# Binder design notes: covering a helical, mostly apolar patch on an SCP2 domain protein

## The surface under the binder

The binder covers a mostly greasy patch built from two helical stretches of the target, plus a short strand and loops between them. Small serines and alanines break up the larger apolar side chains. The target is an SCP2 domain-containing protein from Chloroflexota, and the binder is a 90-residue helical minibinder. The binding labels here rest on interface scores from predicted structures; nothing has been measured.

Target: MLPYTTPEWLEAVGKNYKANPDNQNKTFKGMNIFLSFRVLADQNLGIDKDIYFSLHLKDGALQDDSILLSQATAEEKSDFILSATPQAWKKVIRKEQGFVSAFMTGKIKLDKGLAPRILALASKSAAVIEPFYKVDTEWPQDMSPQRLEQYRAQLKDIREKLKI

Starting binder: MSELEKLFIRLAEKHVEKAAPLLKKLENGEELTPEEKKIVAENIAKVAIAVMFYPDGEGEPEEALNKGLNFLKEKGFSEKVAEKVRKLFQ

Backbone model:
């Protein structure tokens, strides 16, 4: 299992995206988008600050700057920033709630992005979620108190090393 | 009509209602501020998503917009208002 929102977790998402050639050659062909995800802080889940990460597509190809980001970099570079609580993201990633349903009921919010371009993203939302769904994720919601404090410390170290 | 489809139609109606004061301004020939234009565009994009992509539908963004604008007309807004809203997406 890979701890949620860590660099190795996001690397696994990227590998899952690339492992399906239809993503680049069909579903997302012609799509140029810097899409960032904002995981809202939740002290009870060891997430002391908001976490930002990106999927950057150029003609459907996942770019190397699909990584954990500072807030400043996410605001500068993103076409879209989608935000939600860790609980809401877990439901969507596990396919317990569809992305469109979560967006329309306010569980996922559009913090940055133009309305015309969101229609293209919504039309492909299941395909966006699929690489995340395939990761064997260690969720902070399922951690013991001891493991959760290790997870909190891990995220702190990641933020310091990556300056995010 | 499924219960989930009924939910998305009610959500589309909710977003029409949120935009309605500004849509009425457009009906009356008033100009919108840039902020008011963003509010209209965001709510109508959500209408388009609700009516086109339910539940996990596929399709083209322009077709979704057309269906969203048709939904506005079914709710009583004029073709002229629908075309003013379309220009916000260009």
């Amino acid at each position: 299992m890979l701890p949620y929102t860590t660099p190795e977790w996001l690397e696994a998402v990227g590998k899952n995206y690339k492992a399906n050639p239809d993503n680049q050659n069909k579903t997302f062909k012609g799509m140029n988008i810097f899409l960032s995800f904002r995981v809202l802080a939740d002290q009870n889940l060891g997430i002391d600050k908001d976490i930002y990460f990106s999927l950057h597509l150029k003609d459907g190809a996942l770019q190397d700057d699909s990584i954990l980001l500072s807030q400043a970099t996410a605001e500068e570079k993103s076409d879209f920033i989608l935000s939600a609580t860790p609980q809401a993201w877990k439901k969507v990633i596990r396919k317990e709630q569809g992305f469109v349903s979560a967006f329309m009921t306010g569980k996922i919010k559009l913090d940055k992005g133009l309305a015309p371009r969101i229609l293209a993203l919504a039309s492909k939302s299941a395909a966006v979620i699929e690489p995340f769904y395939k990761v064997d994720t260690e969720w902070p919601q399922d951690m013991s108190p001891q493991r959760l404090e290790q997870y909190r410390a891990q995220l702190k170290d990641i933020r310091e090393k990556l300056k995010i | 009509m499924s219960e989930l489809e009924k939910l998305f139609i009610r959500l589309a109606e909710k977003h029409v209602e949120k935009a309605a004061p500004l849509l009425k301004k457009l009906e009356n020939g008033e100009e919108l501020t840039p902020e008011e234009k963003k509010i209209v565009a965001e709510n109508i994009a959500k209408v388009a998503i609700a009516v086109m992509f339910y539940p996990d539908g596929e399709g083209e963004p322009e077709e979704a917009l057309n269906k969203g604008l048709n939904f506005l007309k079914e709710k009583g807004f004029s073709e002229k208002v629908a075309e003013k809203v379309r220009k916000l997406f260009q």

In the starting model, helix 1 of the binder places F8 on the target's S101 and L11 on M104. Helix 2 does most of the work: K46 lies along F103 and M104, A48 meets L119, I49 sits among V100, F103, M104, L119 and A122, and F53 covers A122 and S123. P61 in helix 3 reaches L119 and A120, while F89 in helix 4 rests on A115 and P116. Each variant below is built on the running best at that point.

## Helix 2 and the loop after it

The first variant is K38E + V51L, both in binder helix 2. Neither old residue has a steady target contact. The variant is annotated as affinity-enhancing, by prediction, and becomes the running best. E38 only grazes G113 and A115, and L51 touches nothing steadily. The gains lie elsewhere: Y54 meets M104, P55 forms a backbone-to-backbone H-bond with S101, and P61 adds S123. The contacts don't show which substitution matters.

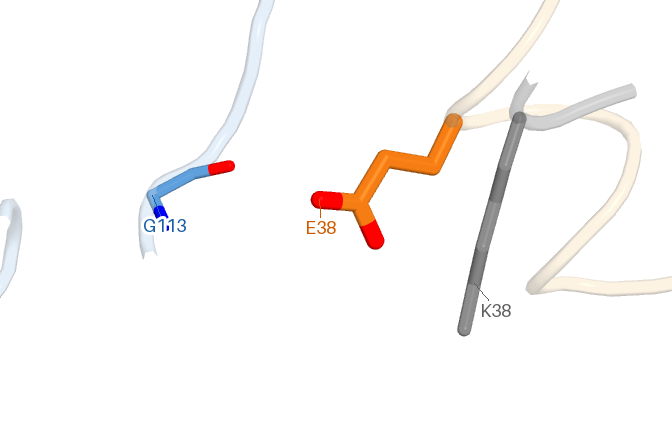
K38E on the binder, with the old side chain in gray, the new one in orange and the target's G113 in blue. The close-ups each come from a single predicted structure, whose polar contacts are dashed; only those that persist from model to model count as bonds in the text.

Next comes A45K + A48R + I49Y + A50G. A45 lightly touches A115 and L119, A48 sits on L119, I49 fills the space between M104, L119 and A122, and A50 brushes M104. The variant's predicted affinity for the target decreased sharply, so the running best stays. The model no longer settles on a binding pose, leaving no new contacts to read. A likely reason is that two added positive charges suit this apolar surface poorly, though the four changes can't be separated.

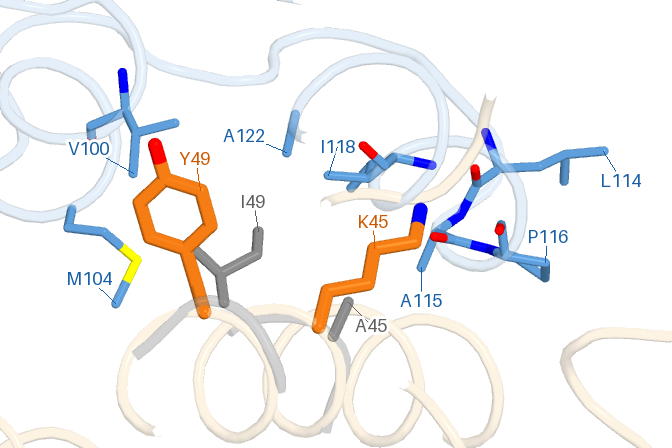
I49Y and A45K, laid onto the earlier design's pose, near the target's V100, M104, L114, A115, P116, I118 and A122.

F53I + L88I trims one aromatic and reshapes one leucine. F53 covers V100, A122 and S123; L88, in helix 4, just reaches P116. Carrying both, the binder is predicted to bind about like the running best, which is kept. I53 holds only S123, and I88 still skims P116. Y54 gains an H-bond to S101 while P55 loses its backbone one, so the gain may offset some of the lost packing.

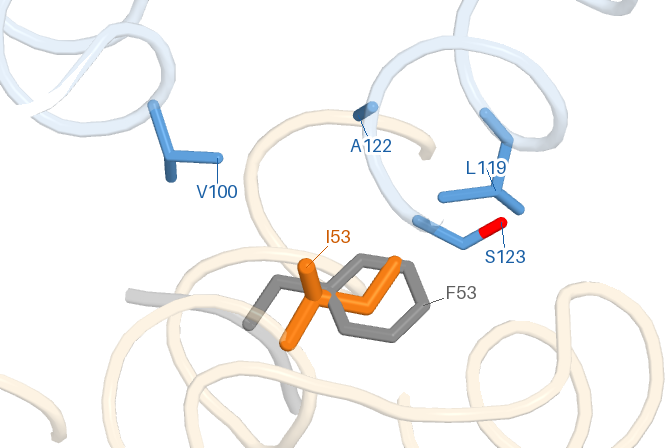
F53I beside the target's V100, L119, A122 and S123.

I49R + P55M returns to the center of helix 2. I49 sits against M104, L119 and A122, and P55 has its backbone H-bond with S101. Against the running best, the pair likely loses on predicted binding, and by a wide margin; it is not carried forward. No trustworthy docked arrangement remains. Arginine's charge is probably a poor match for I49's apolar surroundings, but P55M may contribute.

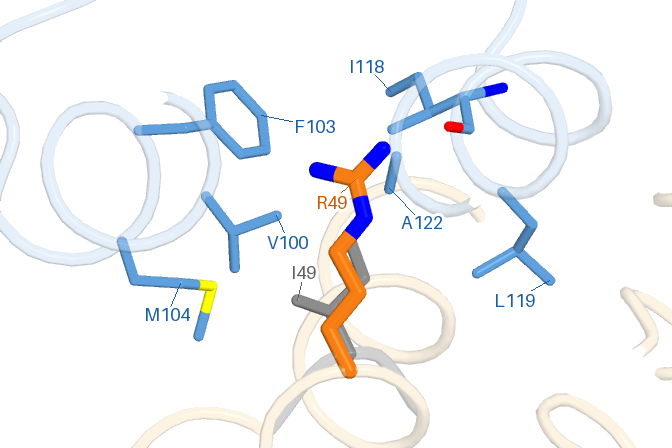
I49R, laid onto the earlier design's pose, with the target's V100, F103, M104, I118, L119 and A122.

## Helix 2 together with helix 4

A50F + E58N + L88M + F89S spreads across three regions. A50 brushes M104, E58 in the loop brushes S123, L88 brushes P116, and F89 rests firmly on P116 and L119. The short version: likely much worse predicted binding, and the running best stands. The binding pose is lost in the model. Swapping F89 for a small polar serine removes apolar surface, which may be part of the cause, alongside three other changes.

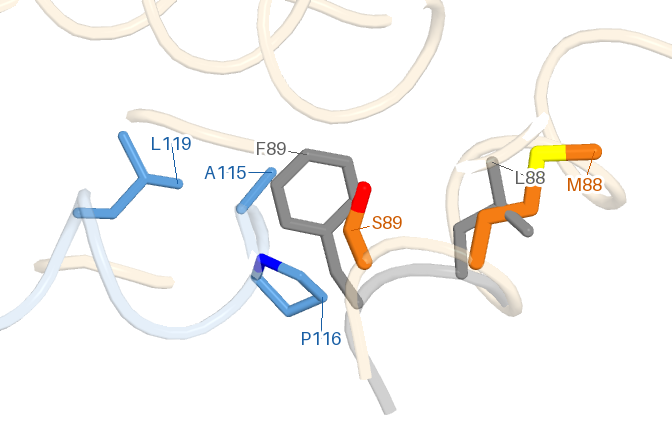
F89S and L88M, laid onto the earlier design's pose, near the target's A115, P116 and L119.

E42M is a single substitution in helix 2, where E42 lies against A115. With it introduced, the binder's predicted affinity for the target rose, and M42 joins the running best. M42 keeps A115 and adds L110. An uncharged, flexible, apolar side chain likely suits these two apolar neighbors better than a carboxylate does.

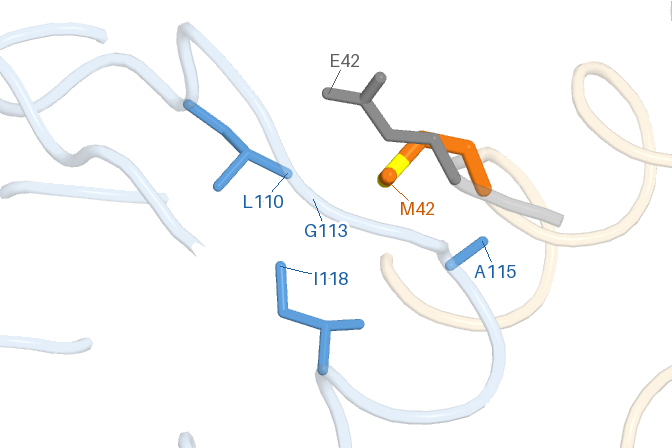
E42M with the target's L110, G113, A115 and I118.

K46F is also a single substitution. K46 runs along F103 and M104. The variant is annotated as strongly affinity-lowering, again a prediction, so K46 stays. Yet F46 contacts the same two residues. The contact list doesn't explain the drop; it shows only that an aromatic ring here is no substitute for lysine in the model, even beside apolar residues.

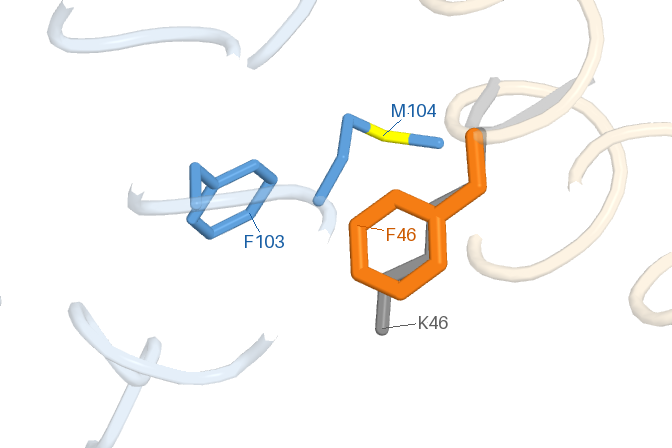
K46F facing the target's F103 and M104.

L11G + A45E + A48N + F89E touches three helices. L11 lightly meets M104, A45 and A48 both sit on L119, and F89 covers P116 and L119. The variant's predicted affinity decreased greatly, and the running best is unchanged. The modelled complex has no dependable pose. Two new negative charges in apolar surroundings are a plausible cause, but the loss of L11's side chain could matter too.

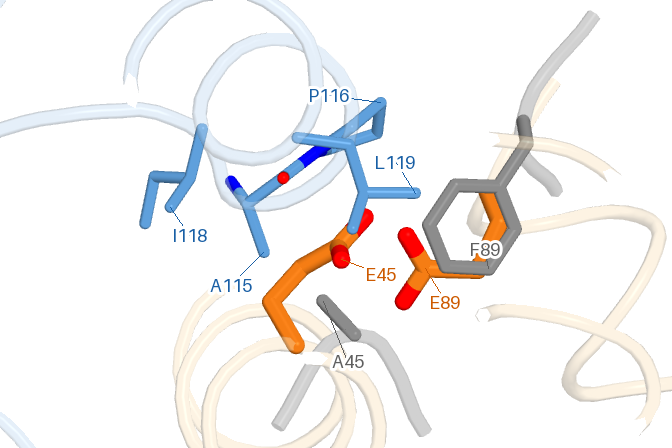
A45E and F89E with the target's A115, P116, I118 and L119.

## Helix 1 and its neighbors

H15Y stands alone in helix 1, where H15 lightly touches M104. Carrying it, the binder is predicted to bind about like the running best, and H15 is retained for now. Y15 lies more firmly on M104, as a larger aromatic ring might, but that extra contact brings no clear predicted gain in this background.

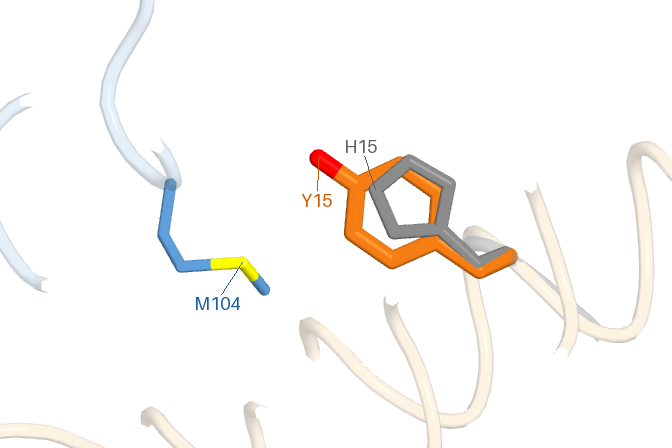
H15Y beside the target's M104.

L7F + F8W enlarges two neighboring side chains. In the running best, neither L7 nor F8 has a steady target contact. Against it, the pair likely wins on predicted binding and is carried forward. W8 now covers S101 and M104, F7 grazes T105, and L65 reaches L119, while Y54 gives up S101 and M104. The bigger aromatic surface probably helps, although the two substitutions aren't separated.

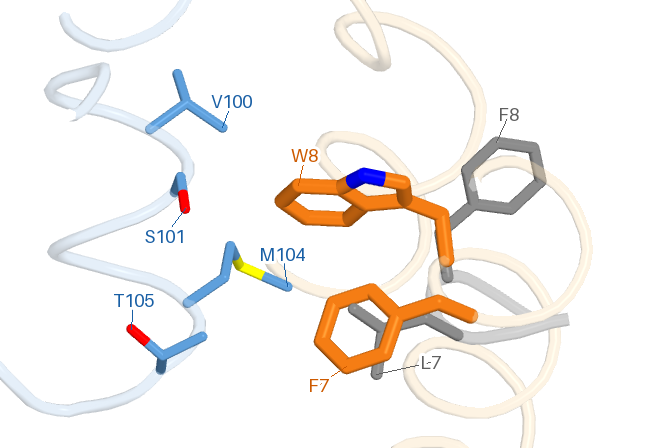
F8W and L7F with the target's V100, S101, M104 and T105.

H15Y + I44V + P55G + E58K brings tyrosine back on the new background. None of the four old residues has a steady target contact here. The short version: likely better predicted binding, and all four join the running best. Y15 packs against M104 and its side chain H-bonds to that residue's backbone; the other three stay contact-free. F7, M42 and M52 gain packing on T105, L110 and S123, while E38, A41 and A48 lose theirs on A115, P116 and L119. Y15's added H-bond is a reasonable partial explanation, not a proven one.

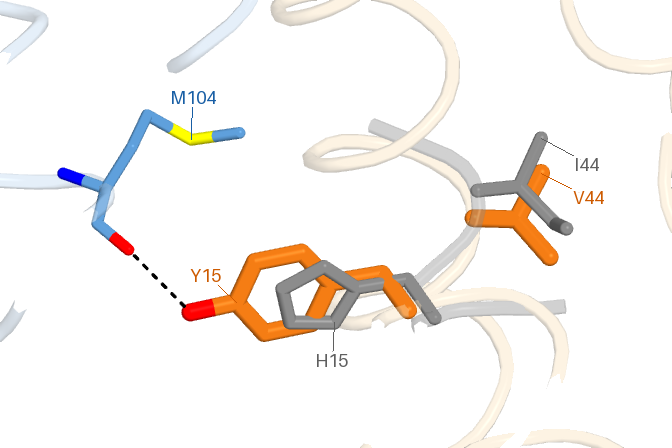
H15Y and I44V, with the target's M104.

L4E + I9L + E38K + Y54M follows. Only E38 is near the target, grazing G113, L114 and A115. With the four introduced, the predicted affinity of the binder rose, and they are carried forward, which restores the original K38. None of the new residues makes a steady target contact; the one listed gain is F53 on A122. The contacts leave the improvement largely unexplained.

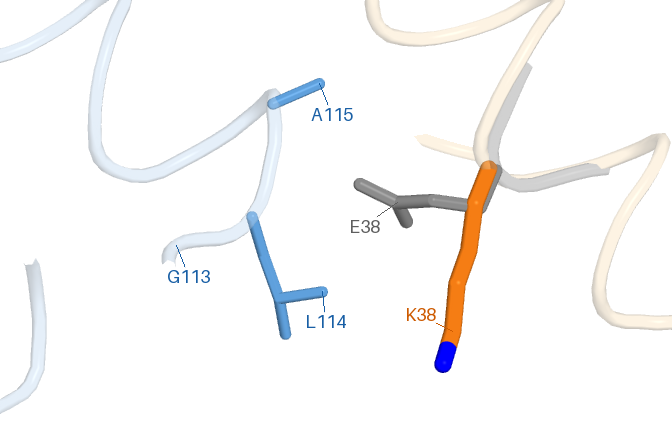
E38K near the target's G113, L114 and A115.

## The apolar core of helix 2

M42L + I49L swaps one apolar residue for another at two sites. M42 spans L110, L114, A115 and I118; I49 holds M104, L119 and A122. The variant is annotated as strongly affinity-lowering, by prediction, and both old residues stay. L42 only skims F103, L110 and A115. L49 keeps its contacts and adds F103, but F53 loses A122. The weaker coverage from L42 is a likely contributor, so being apolar isn't enough; shape seems to count.

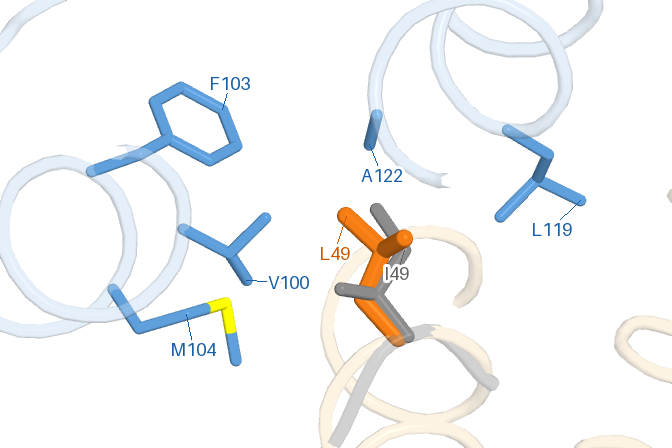
I49L among the target's V100, F103, M104, L119 and A122.

A48K + F53I + G57Y + K58H combines helix 2 with the following loop. A48 lightly meets L119, F53 covers V100 and A122, and G57 and K58 each brush S123. The variant's predicted affinity decreased sharply, so nothing changes in the running best. The model finds no reliable way to dock it. Lysine's charge near L119 may hurt, but four simultaneous changes hide the main cause.

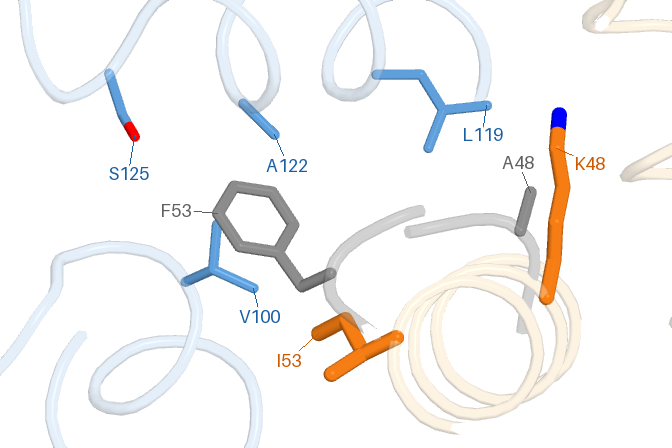
F53I and A48K with the target's V100, L119, A122 and S125.

## Helix 2 between the two ends of the binder

F7L + F53Y + K58V + F89R reaches from helix 1 to helix 4. F7 sits on T105, F53 on V100 and A122, K58 brushes S123, and F89 covers A115, P116 and L119. Carrying these, the binder is predicted to bind far worse than the running best, which remains. Y53 keeps V100 and H-bonds to A122's backbone and to S125. L7 and V58 touch nothing steadily, and R89 only skims P116. The new H-bonds evidently don't make up for the lost packing, with the charged R89 a likely factor.

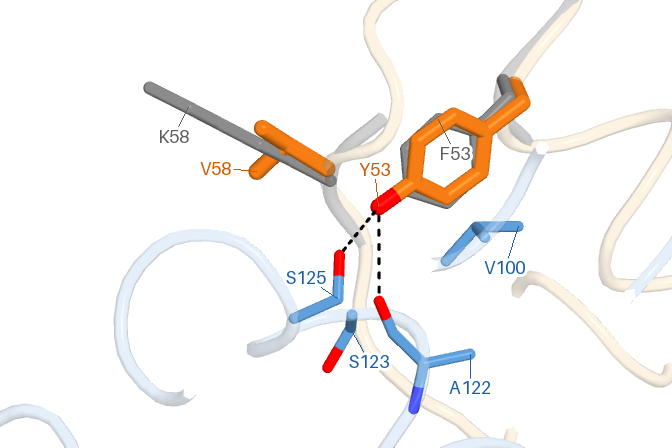
F53Y and K58V near the target's V100, A122, S123 and S125.

A41L + M42L + A48G + M52L stays within helix 2. A41 grazes A115, M42 spans L110, L114, A115 and I118, A48 grazes L119, and M52 covers A122 and S123. Against the running best, the variant likely loses on predicted binding, and it is set aside. L41 still grazes A115, L42 again only skims F103, L110 and A115, L52 keeps a light touch on S123, and G48 has nothing. F89 loses A115, though G59's backbone gains an H-bond to S123. The thinner apolar packing probably outweighs that H-bond.

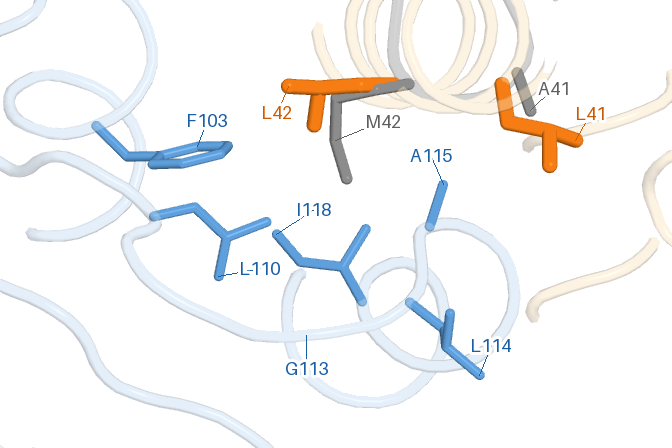
M42L and A41L with the target's F103, L110, G113, L114, A115 and I118.

A45D + K46P + L88H + F89A again joins helices 2 and 4. A45 sits on A115, K46 on F103 and M104, L88 brushes P116, and F89 covers A115, P116 and L119. The short version: likely much worse predicted binding, and the running best holds. No usable pose survives in the model. Proline within a helix tends to disrupt it, a likely problem here, though the other three changes may add to it.

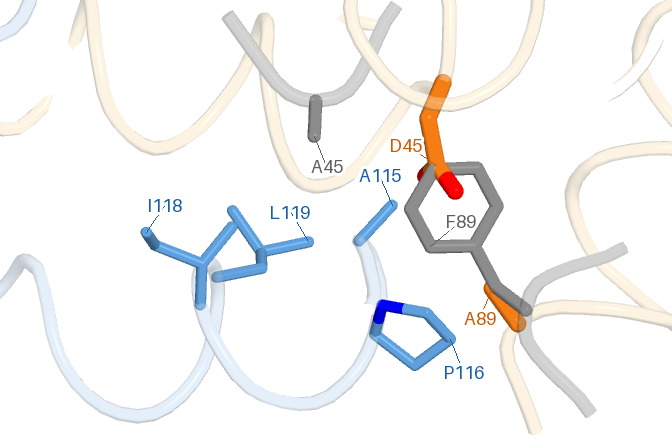
F89A and A45D, laid onto the earlier design's pose, with the target's A115, P116, I118 and L119.

The overall best is therefore the variant that added L4E + I9L + E38K + Y54M to the earlier gains. It is predicted to bind far better than the starting design.

Final binder: MSEEEKFWLRLAEKYVEKAAPLLKKLENGEELTPEEKKIVAMNVAKVAIALMFMGDGKGEPEEALNKGLNFLKEKGFSEKVAEKVRKLFQ

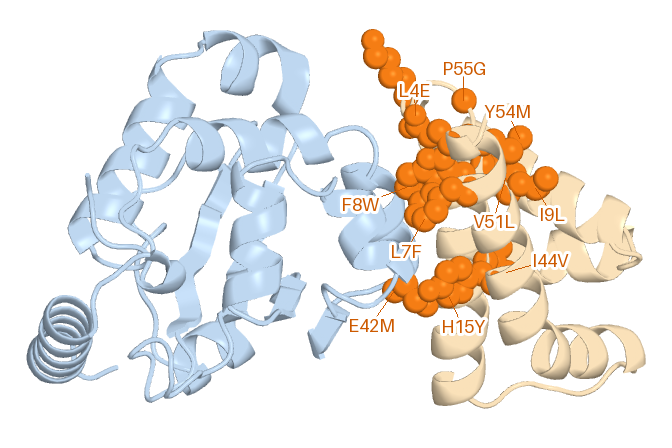
The whole final complex, with the target in pale blue, the binder in pale orange and the side chains that differ from the start as orange spheres.

## What this target wants from a binder

The predictions favor broad apolar coverage, with polar groups only where they have a role. At position 42, methionine beats glutamate in a direct test, and both variants with leucine there lose coverage and rank lower, though always with other changes. I49 belongs in the pocket formed by M104, L119 and A122; tyrosine, arginine and leucine all appear in losing combinations. F89 should stay a large aromatic over A115, P116 and L119, since serine, glutamate, arginine and alanine all sit in variants that fall badly.

In helix 1, F7 and W8 together favor aromatic bulk near S101, M104 and T105. Y15 is neutral alone and part of a gain later, so its value may depend on its surroundings. F53 is less strict: isoleucine appears once in a tie and once in a large loss.

Keep A45 and A48 small and uncharged, as every charged replacement there comes in a losing group. Keep K46 as well, the clearest warning against simply adding grease, since phenylalanine fails there by itself. Position 38 gives no firm rule: glutamate and lysine each arrive in an improving variant. Above all, the predictions advise against placing charge in the apolar center or trading away wide side chains for an isolated H-bond.